The target was YedF, a bacterial sulfurtransferase-like protein associated with selenium metabolism. The site lay across an acidic helix and a neighbouring strand, and the binder was a helical miniprotein of 87 residues.

The target sequence: MKQNVFLVVSTDAMGKEEEIGKIVIKNFFETIKATKGIPHTIFFLNAGVKLTTVNKEMISILKEIESMGAEIYSCGTCLEYYNLESKLMVGHRGASTQVVEAFDEFKKVIWV

The starting binder: LHLTYHQLSKRQKRVYFKVARKAHVIVDRQRRQARRQGEQPLGEQGKREQIRRAVQAVLQQLSPEERRLINRGITELIERRLLFDFQ

Computed backbone of the complex, before any changes:
């Protein structure tokens, strides 16, 4: 059962410290999976698009979250910037209109 | 380009968001499949037609109540939003 939440993921590492930040972001998504606190939509942008393309461990976790009903998108412009558009392994190409319209569509828009 | 869904009623907005989201997924799948098969990108008219067909496919999935909330103006707004998304 999906929460009325649109989750924006703008980084592949939570916080300023990259090493611990990569551990924290992985643990965050594992906790989403384990608790079944599934956002309606998870939208990756900026460096976050690496999590849907090149980070195999995260791709596996995100595929499970998608199978539980989350809709997953990655910013098309960001994918093109990193030359990763052909490498998208989970979810769909997304556009910034989805993020802006989410401000009106969803009860909560959360940015990490 | 102006995207002006704000004039819609709350119930119309809900259907607008649903249709736009589902049609976006259809178009994305078709574009990725075409790319994997080595097909050339669509020209502007082909893109418009692809979007129209995707929107129509989603409209056929709506409940009668949802469908009564959609008119040609809202359909055109969705198509313009999607054309912007896939520019």
């Amino acid at each position: 059962m999906k929460q009325n939440v649109f989750l924006v993921v703008s980084t592949d590492a939570m916080g300023k410290e990259e090493e611990i930040g990569k551990i924290v972001i992985k643990n965050f998504f594992e906790t989403i999976k384990a608790t079944k606190g599934i956002p309606h939509t998870i939208f990756f942008l900026n460096a976050g698009v690496k999590l849907t393309t090149v980070n195999k461990e995260m791709i596996s976790i995100l595929k499970e979250i998608e199978s539980m009903g989350a809709e997953i998108y990655s910013c098309g412009t960001c994918l093109e910037y990193y030359n990763l558009e052909s490498k998208l392994m989970v979810g769909h190409r997304g556009a910034s209109t989805q993020v802006v319209e989410a401000f009106d569509e969803f009860k909560k828009v959360i940015w990490v | 380009l102006h995207l002006t869904y704000h004039q819609l009623s709350k119930r119309q907005k809900r259907v607008y968001f649903k249709v736009a989201r589902k049609a976006h997924v259809i178009v994305d799948r078709q574009r990725r499949q075409a790319r994997r098969q080595g097909e050339q990108p669509l020209g502007e008219q082909g893109k418009r037609e692809q979007i129209r067909r995707a929107v129509q496919a989603v409209l056929q999935q709506l409940s009668p109540e949802e469908r009564r909330l959609i008119n040609r103006g809202i359909t055109e707004l969705i198509e313009r939003r999607l054309l912007f998304d896939f520019q």

At the outset, the binder's first, second and fifth helices faced Glu101, Asp104 and Glu105 on the target helix, and His92 and Arg93 on the target strand. Every structure and binding outcome here was computed, and nothing was measured. Each design was made from, and compared with, the best so far, called the template.

## Design 1

Mutating arginine 21 to lysine and phenylalanine 86 to isoleucine had a strongly negative predicted effect. Binder Arg21 had formed salt bridges with target Glu71 and Glu105, while Phe86 only grazed target Arg93. Lysine may have been a poor substitute for arginine's broad charged group, but the complex could not be modelled reliably, and neither mutation was tested alone.

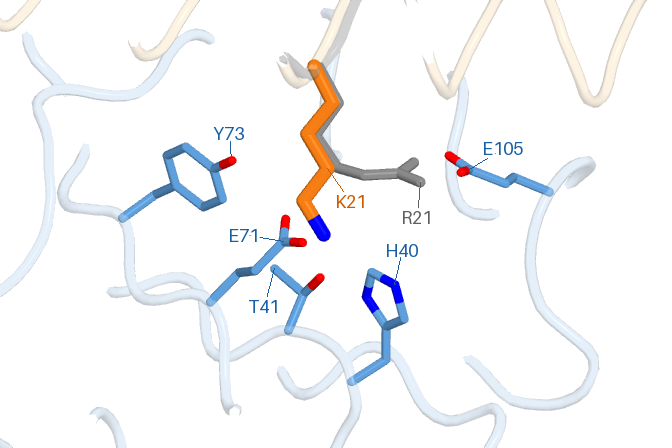
Arginine 21 to lysine, overlaid on the template's pose near target Glu71 and Glu105, with the old side chain gray, the new one orange and target residues blue. The close-ups each come from a single predicted structure, whose polar contacts are dashed; some don't hold up in repeat predictions, and the text doesn't count them.

## Design 2

With tyrosine 5 to arginine and arginine 81 to lysine, predicted affinity increased. In the first helix, Tyr5 had rested against target Glu101 and Asp104, and Arg5 formed salt bridges with both. In the fifth, Lys81 kept the bridge to target Glu101 and added a hydrogen bond to Thr97. Extra positive charge plausibly suited the acidic helix, though either mutation could have contributed. Both entered the template.

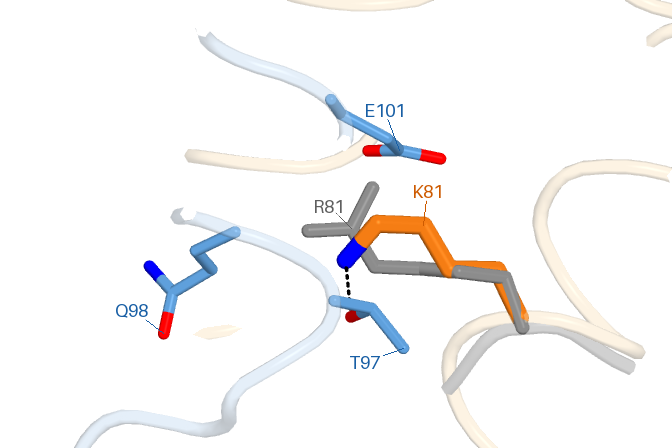
Arginine 81 to lysine beside target Thr97, Gln98 and Glu101.

## Design 3

Arginine 5 to methionine, lysine 13 to glutamate, valine 25 to alanine and phenylalanine 86 to leucine gave a far poorer predicted binder. No dependable pose emerged. Binder Arg5 and Lys13 had both paired with target Asp104, so removing one charge and reversing the other was a likely cause, perhaps compounded by trimming Val25 beside target His92.

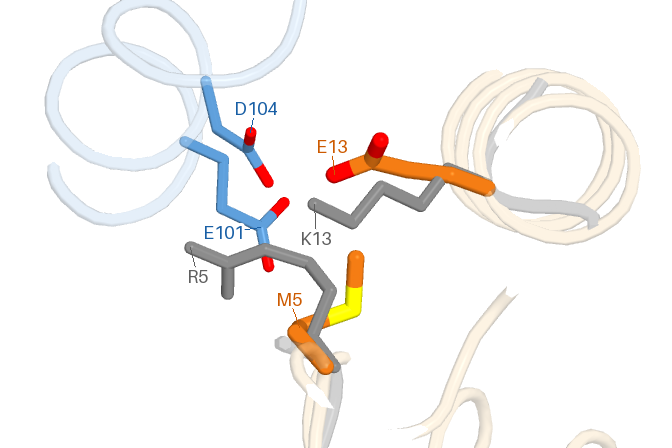
Lysine 13 to glutamate and arginine 5 to methionine, overlaid on the template's pose near target Glu101 and Asp104.

## Design 4

Changing histidine 24 to asparagine left predicted affinity about the same. From the second helix, either residue hydrogen-bonded to the backbone of target Arg93, suggesting that a small amide could do the ring's job. The template kept histidine.

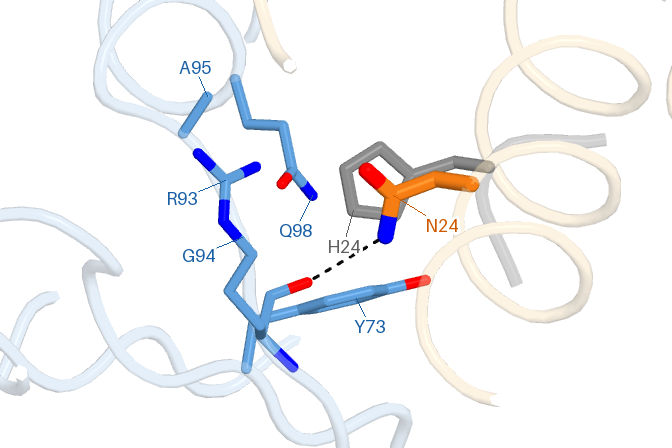
Histidine 24 to asparagine near target Arg93 and Gly94.

## Design 5

The predicted effect of aspartate 28 to glutamate was roughly neutral. The longer acid lost a hydrogen bond to target His92 but still lay against His92 and Arg93, which apparently sufficed here. The mutation was not retained.

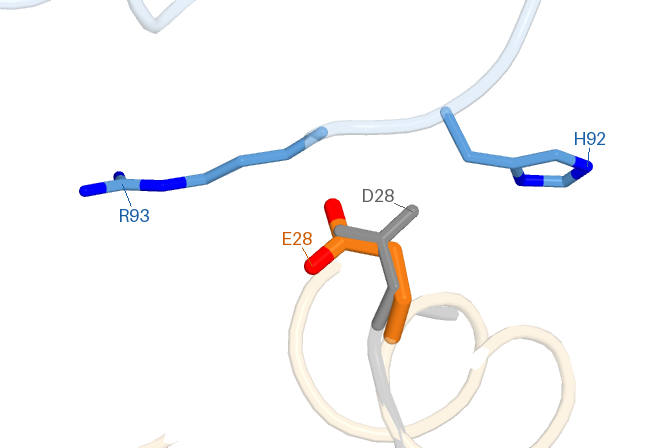
Aspartate 28 to glutamate beside target His92 and Arg93.

## Design 6

A design pairing histidine 24 to asparagine with phenylalanine 86 to tryptophan was predicted to bind worse. Contacts at both positions stayed much the same. Elsewhere, binder Lys13 lost its salt bridge to target Asp104, and binder Arg31 approached the similarly charged target Arg93, so the cost may have been indirect.

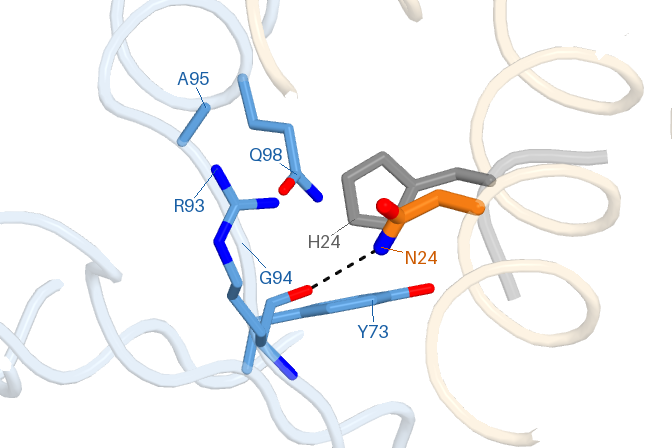
Histidine 24 to asparagine with target Tyr73, Arg93 and Gln98.

## Design 7

Predicted affinity decreased with lysine 13 to arginine, aspartate 28 to glutamate, arginine 32 to asparagine and phenylalanine 86 to tyrosine.Position 13 lost its bridge to target Asp104, and positions 28 and 32 lost hydrogen bonds to target His92 and the Leu88 backbone, respectively. Tyr86 made no lasting contact. These losses probably added up.

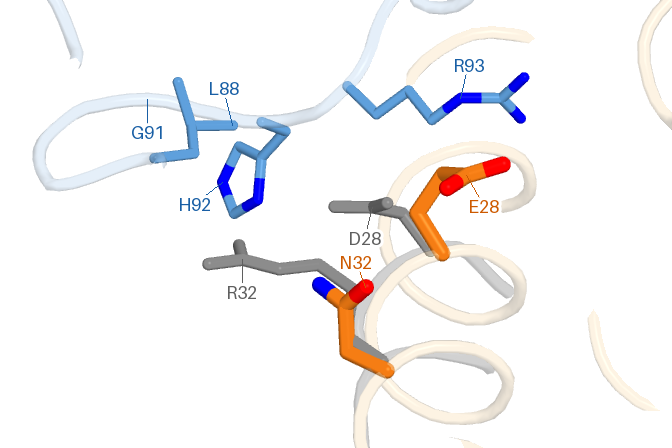
Aspartate 28 to glutamate and arginine 32 to asparagine near target Leu88, His92 and Arg93.

## Design 8

With valine 25 to tyrosine alone, the design was expected to be a much weaker binder. Val25 had sat against target His92, and the mutant could not be placed with confidence. The likeliest reading was that this part of the second helix had too little room for an aromatic ring.

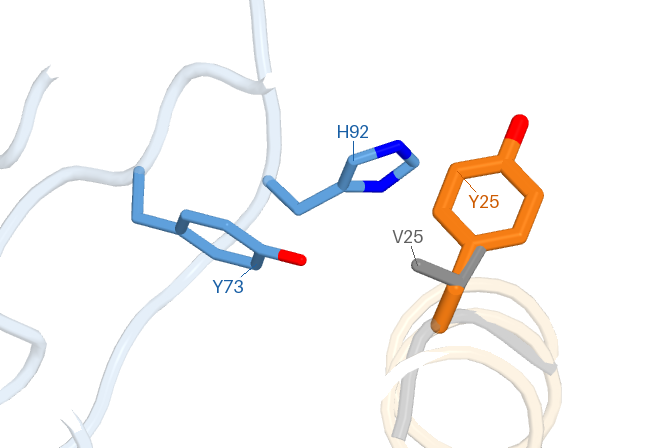
Valine 25 to tyrosine, overlaid on the template's pose beside target Tyr73 and His92.

## Design 9

Arginine 32 to alanine made little difference to predicted affinity. Alanine gave up the hydrogen bond to the backbone of target Leu88 and replaced it with nothing, so that bond appeared dispensable. The template stayed unchanged.

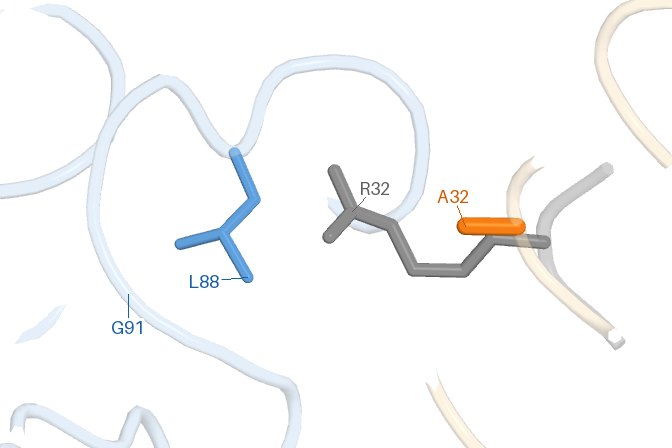
Arginine 32 to alanine near target Leu88 and Gly91.

## Design 10

After aspartate 28 to threonine, predicted affinity decreased sharply. Asp28 had hydrogen-bonded to target His92 and nestled against Arg93. There was no trustworthy pose to inspect, but since glutamate had been tolerated, the lost negative charge or threonine's branched shape may have been responsible.

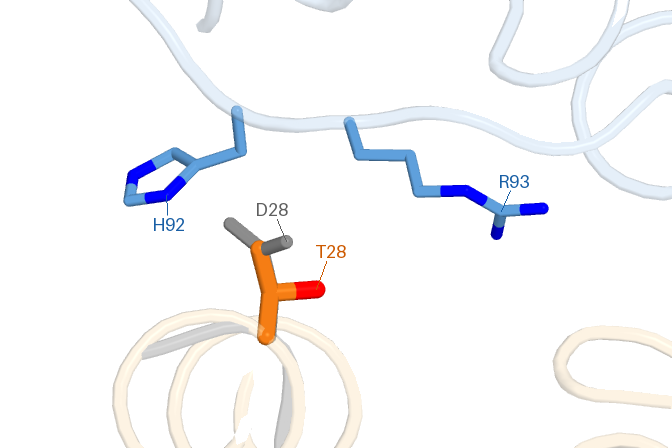
Aspartate 28 to threonine, overlaid on the template's pose beside target His92 and Arg93.

## Design 11

Lysine 13 to arginine, arginine 21 to asparagine, arginine 29 to glutamine and phenylalanine 86 to tryptophan together made a better predicted binder. Position 13 switched its salt bridge from target Asp104 to Glu105. Position 21 gave up target Glu71 and Glu105 for a hydrogen bond to Gln98. Gln29 and Trp86 settled against target His92 and Arg93, respectively, which their predecessors had only brushed.

Binder Arg5 also reached target Glu105, and binder Phe17 met target Phe106. Shortening residue 21 may have freed Glu105 for new partners, but no single mutation could claim the gain. All four passed into the template.

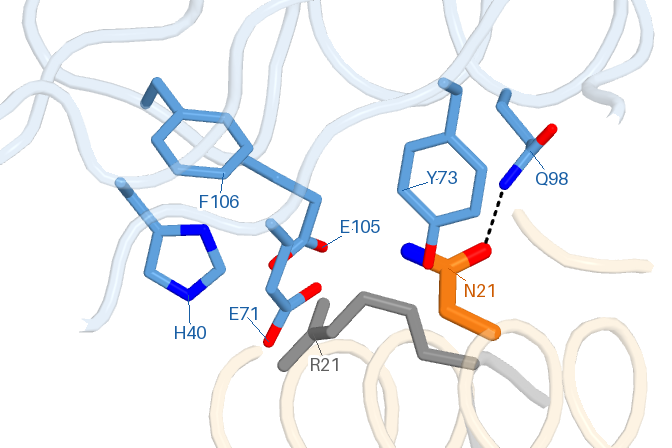
Arginine 21 to asparagine among target Glu71, Gln98 and Glu105.

## Design 12

Combining arginine 14 to lysine, arginine 31 to valine, lysine 81 to leucine and aspartate 85 to glutamate had a large negative predicted effect. The binder's placement became uncertain. Its Arg14 and Arg31 had contributed little contact, whereas Lys81 and Asp85 had both hydrogen-bonded to target Thr97, making the fifth helix the likelier source of trouble.

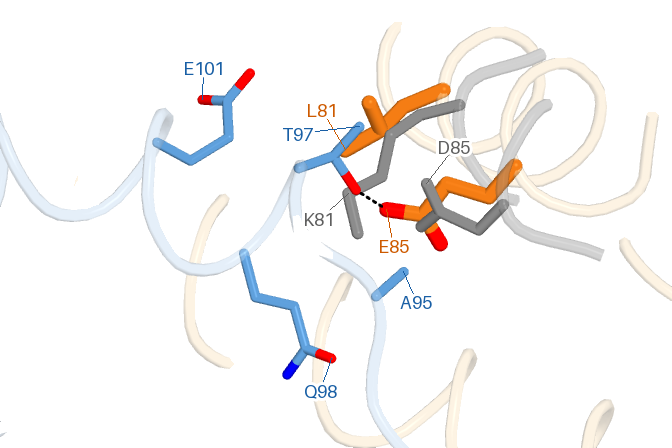
Aspartate 85 to glutamate and lysine 81 to leucine near target Ala95, Thr97 and Glu101.

## Design 13

Histidine 24 to asparagine returned on the current template, and the predicted effect was positive. Asn24 kept the hydrogen bond to the target's Arg93 backbone. Meanwhile, binder Lys81 regained its salt bridge to target Glu101, and the backbone of binder Asp85 bonded to target Arg93. The smaller residue perhaps let the fifth helix seat better in this background. A previously neutral mutation thus joined the template.

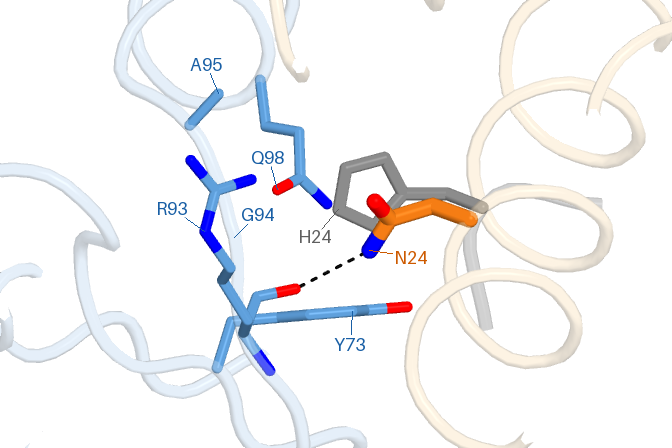
Histidine 24 to asparagine beside target Arg93, Gly94 and Ala95.

## Design 14

With arginine 13 to glutamate, phenylalanine 17 to threonine, valine 25 to glutamine and lysine 81 to alanine, the design was predicted to bind far worse. No convincing complex was obtained. Arg13 and Lys81 had paired with target acids, Phe17 had covered target Glu101, Glu105 and Phe106, and Val25 had touched target His92. Charge pairing and nonpolar packing probably both suffered.

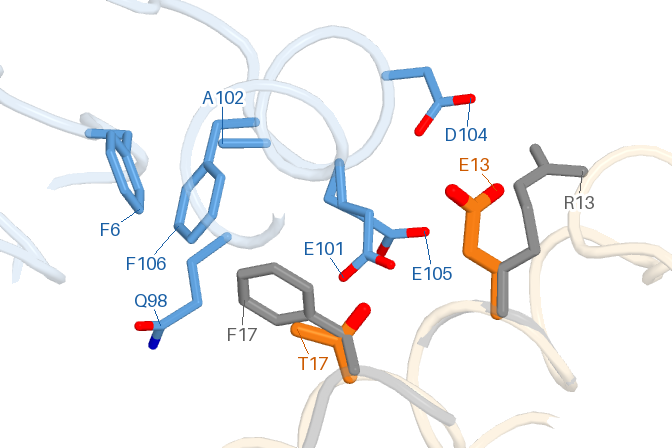
Phenylalanine 17 to threonine and arginine 13 to glutamate, overlaid on the template's pose near target Glu101, Glu105 and Phe106.

## Design 15

Tyrosine 16 to arginine produced a poorer predicted binder. Tyr16 had both leaned on and hydrogen-bonded to target Glu101. Arg16 formed a salt bridge there instead, but binder Lys81 lost its own bridge to Glu101, and binder Arg5 lost its bridge to target Glu105. The new charge seemed to compete with those already present.

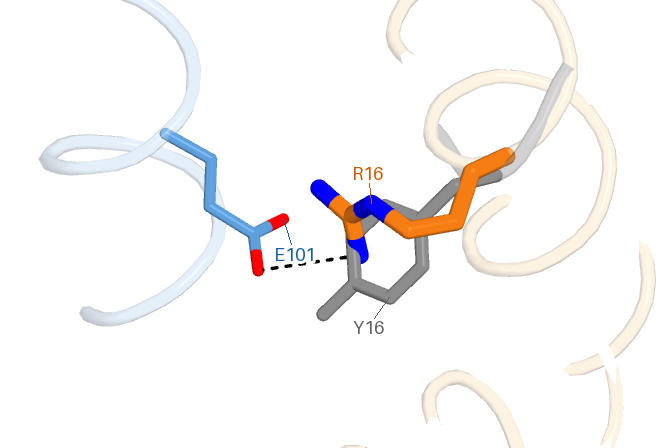
Tyrosine 16 to arginine beside target Glu101.

## Design 16

When aspartate 28 to glutamate came with arginine 35 to methionine, predicted affinity decreased greatly. Glu28 gained a salt bridge to target Arg93 but lost hydrogen bonds to His92 and the Arg93 backbone, and the fifth helix shed contacts with target Arg93 and Thr97. Met35 lost only a faint contact with target Glu85 and Ser86. This template may have been less tolerant of the longer acid, although a cost from Met35 could not be excluded.

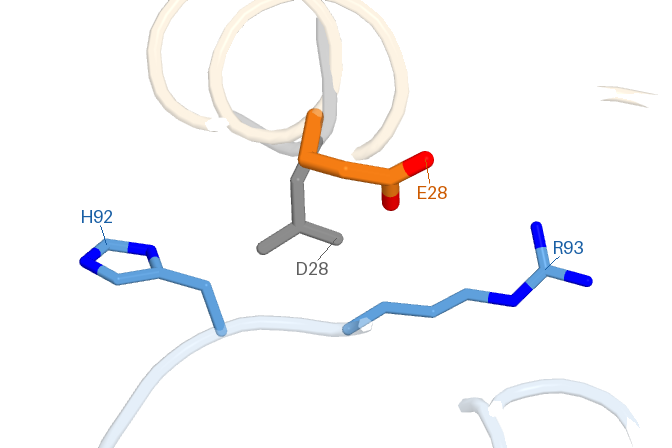
Aspartate 28 to glutamate near target His92 and Arg93.

## Design 17

Reverting arginine 13 to lysine had a negative predicted effect. The salt bridge moved from target Glu105 back to Asp104, and binder Trp86 no longer rested on target Arg93. Because the charge was unchanged, arginine's reach or shape appeared to matter in this template.

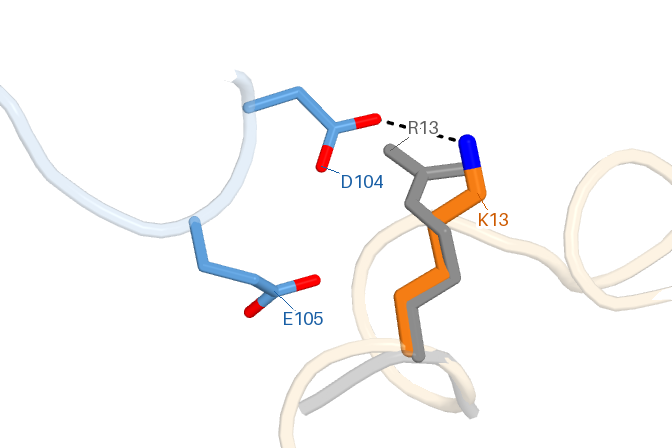
Arginine 13 to lysine beside target Asp104 and Glu105.

## Design 18

Arginine 13 to leucine gave a design expected to be a far weaker binder. Leucine merely skimmed target Glu105, and binder Arg5 also lost its bridge to that residue. Set beside lysine's smaller penalty, this suggested that positive charge was important here.

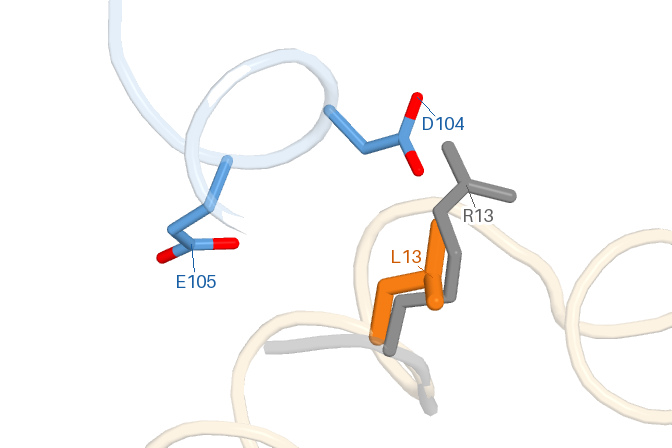
Arginine 13 to leucine near target Asp104 and Glu105.

## What the predictions favored

The best overall was design 13, with a confidently modelled interface and much higher predicted affinity than the start. It carried Arg5, Arg13, Asn21, Asn24, Gln29, Lys81 and Trp86 in place of the original residues.

Its sequence: LHLTRHQLSKRQRRVYFKVANKANVIVDQQRRQARRQGEQPLGEQGKREQIRRAVQAVLQQLSPEERRLINRGITELIERKLLFDWQ

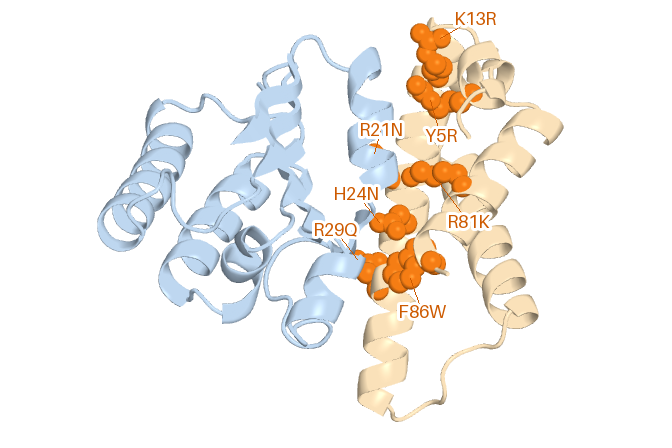
The final complex, with the target pale blue, the binder pale orange and side chains that differ from the start as orange spheres.

Against the target's acidic helix, the predictions favored positive side chains at binder positions 5, 13 and 81, with arginine preferred at 13 in the final setting. Alongside them, aromatic Tyr16 and Phe17 supplied packing, and Asn21 offered an amide to target Gln98.

Along the target strand, they favored compact binder residues: Asn24 to bond with the backbone, Val25 for nonpolar contact, and acidic Asp28 beside target His92 and Arg93. Binder Gln29 and Trp86 added packing there, and Phe84 and Asp85 met target Thr97, although their separate contributions were never isolated. Binder Arg32 appeared optional.

The predictions argued against a bulky ring at binder position 25, threonine at 28, loss of the positive charge at 13, and another arginine at 16. They favored charges and shapes that fitted the existing network, since a new salt bridge could come at the expense of contacts already in place.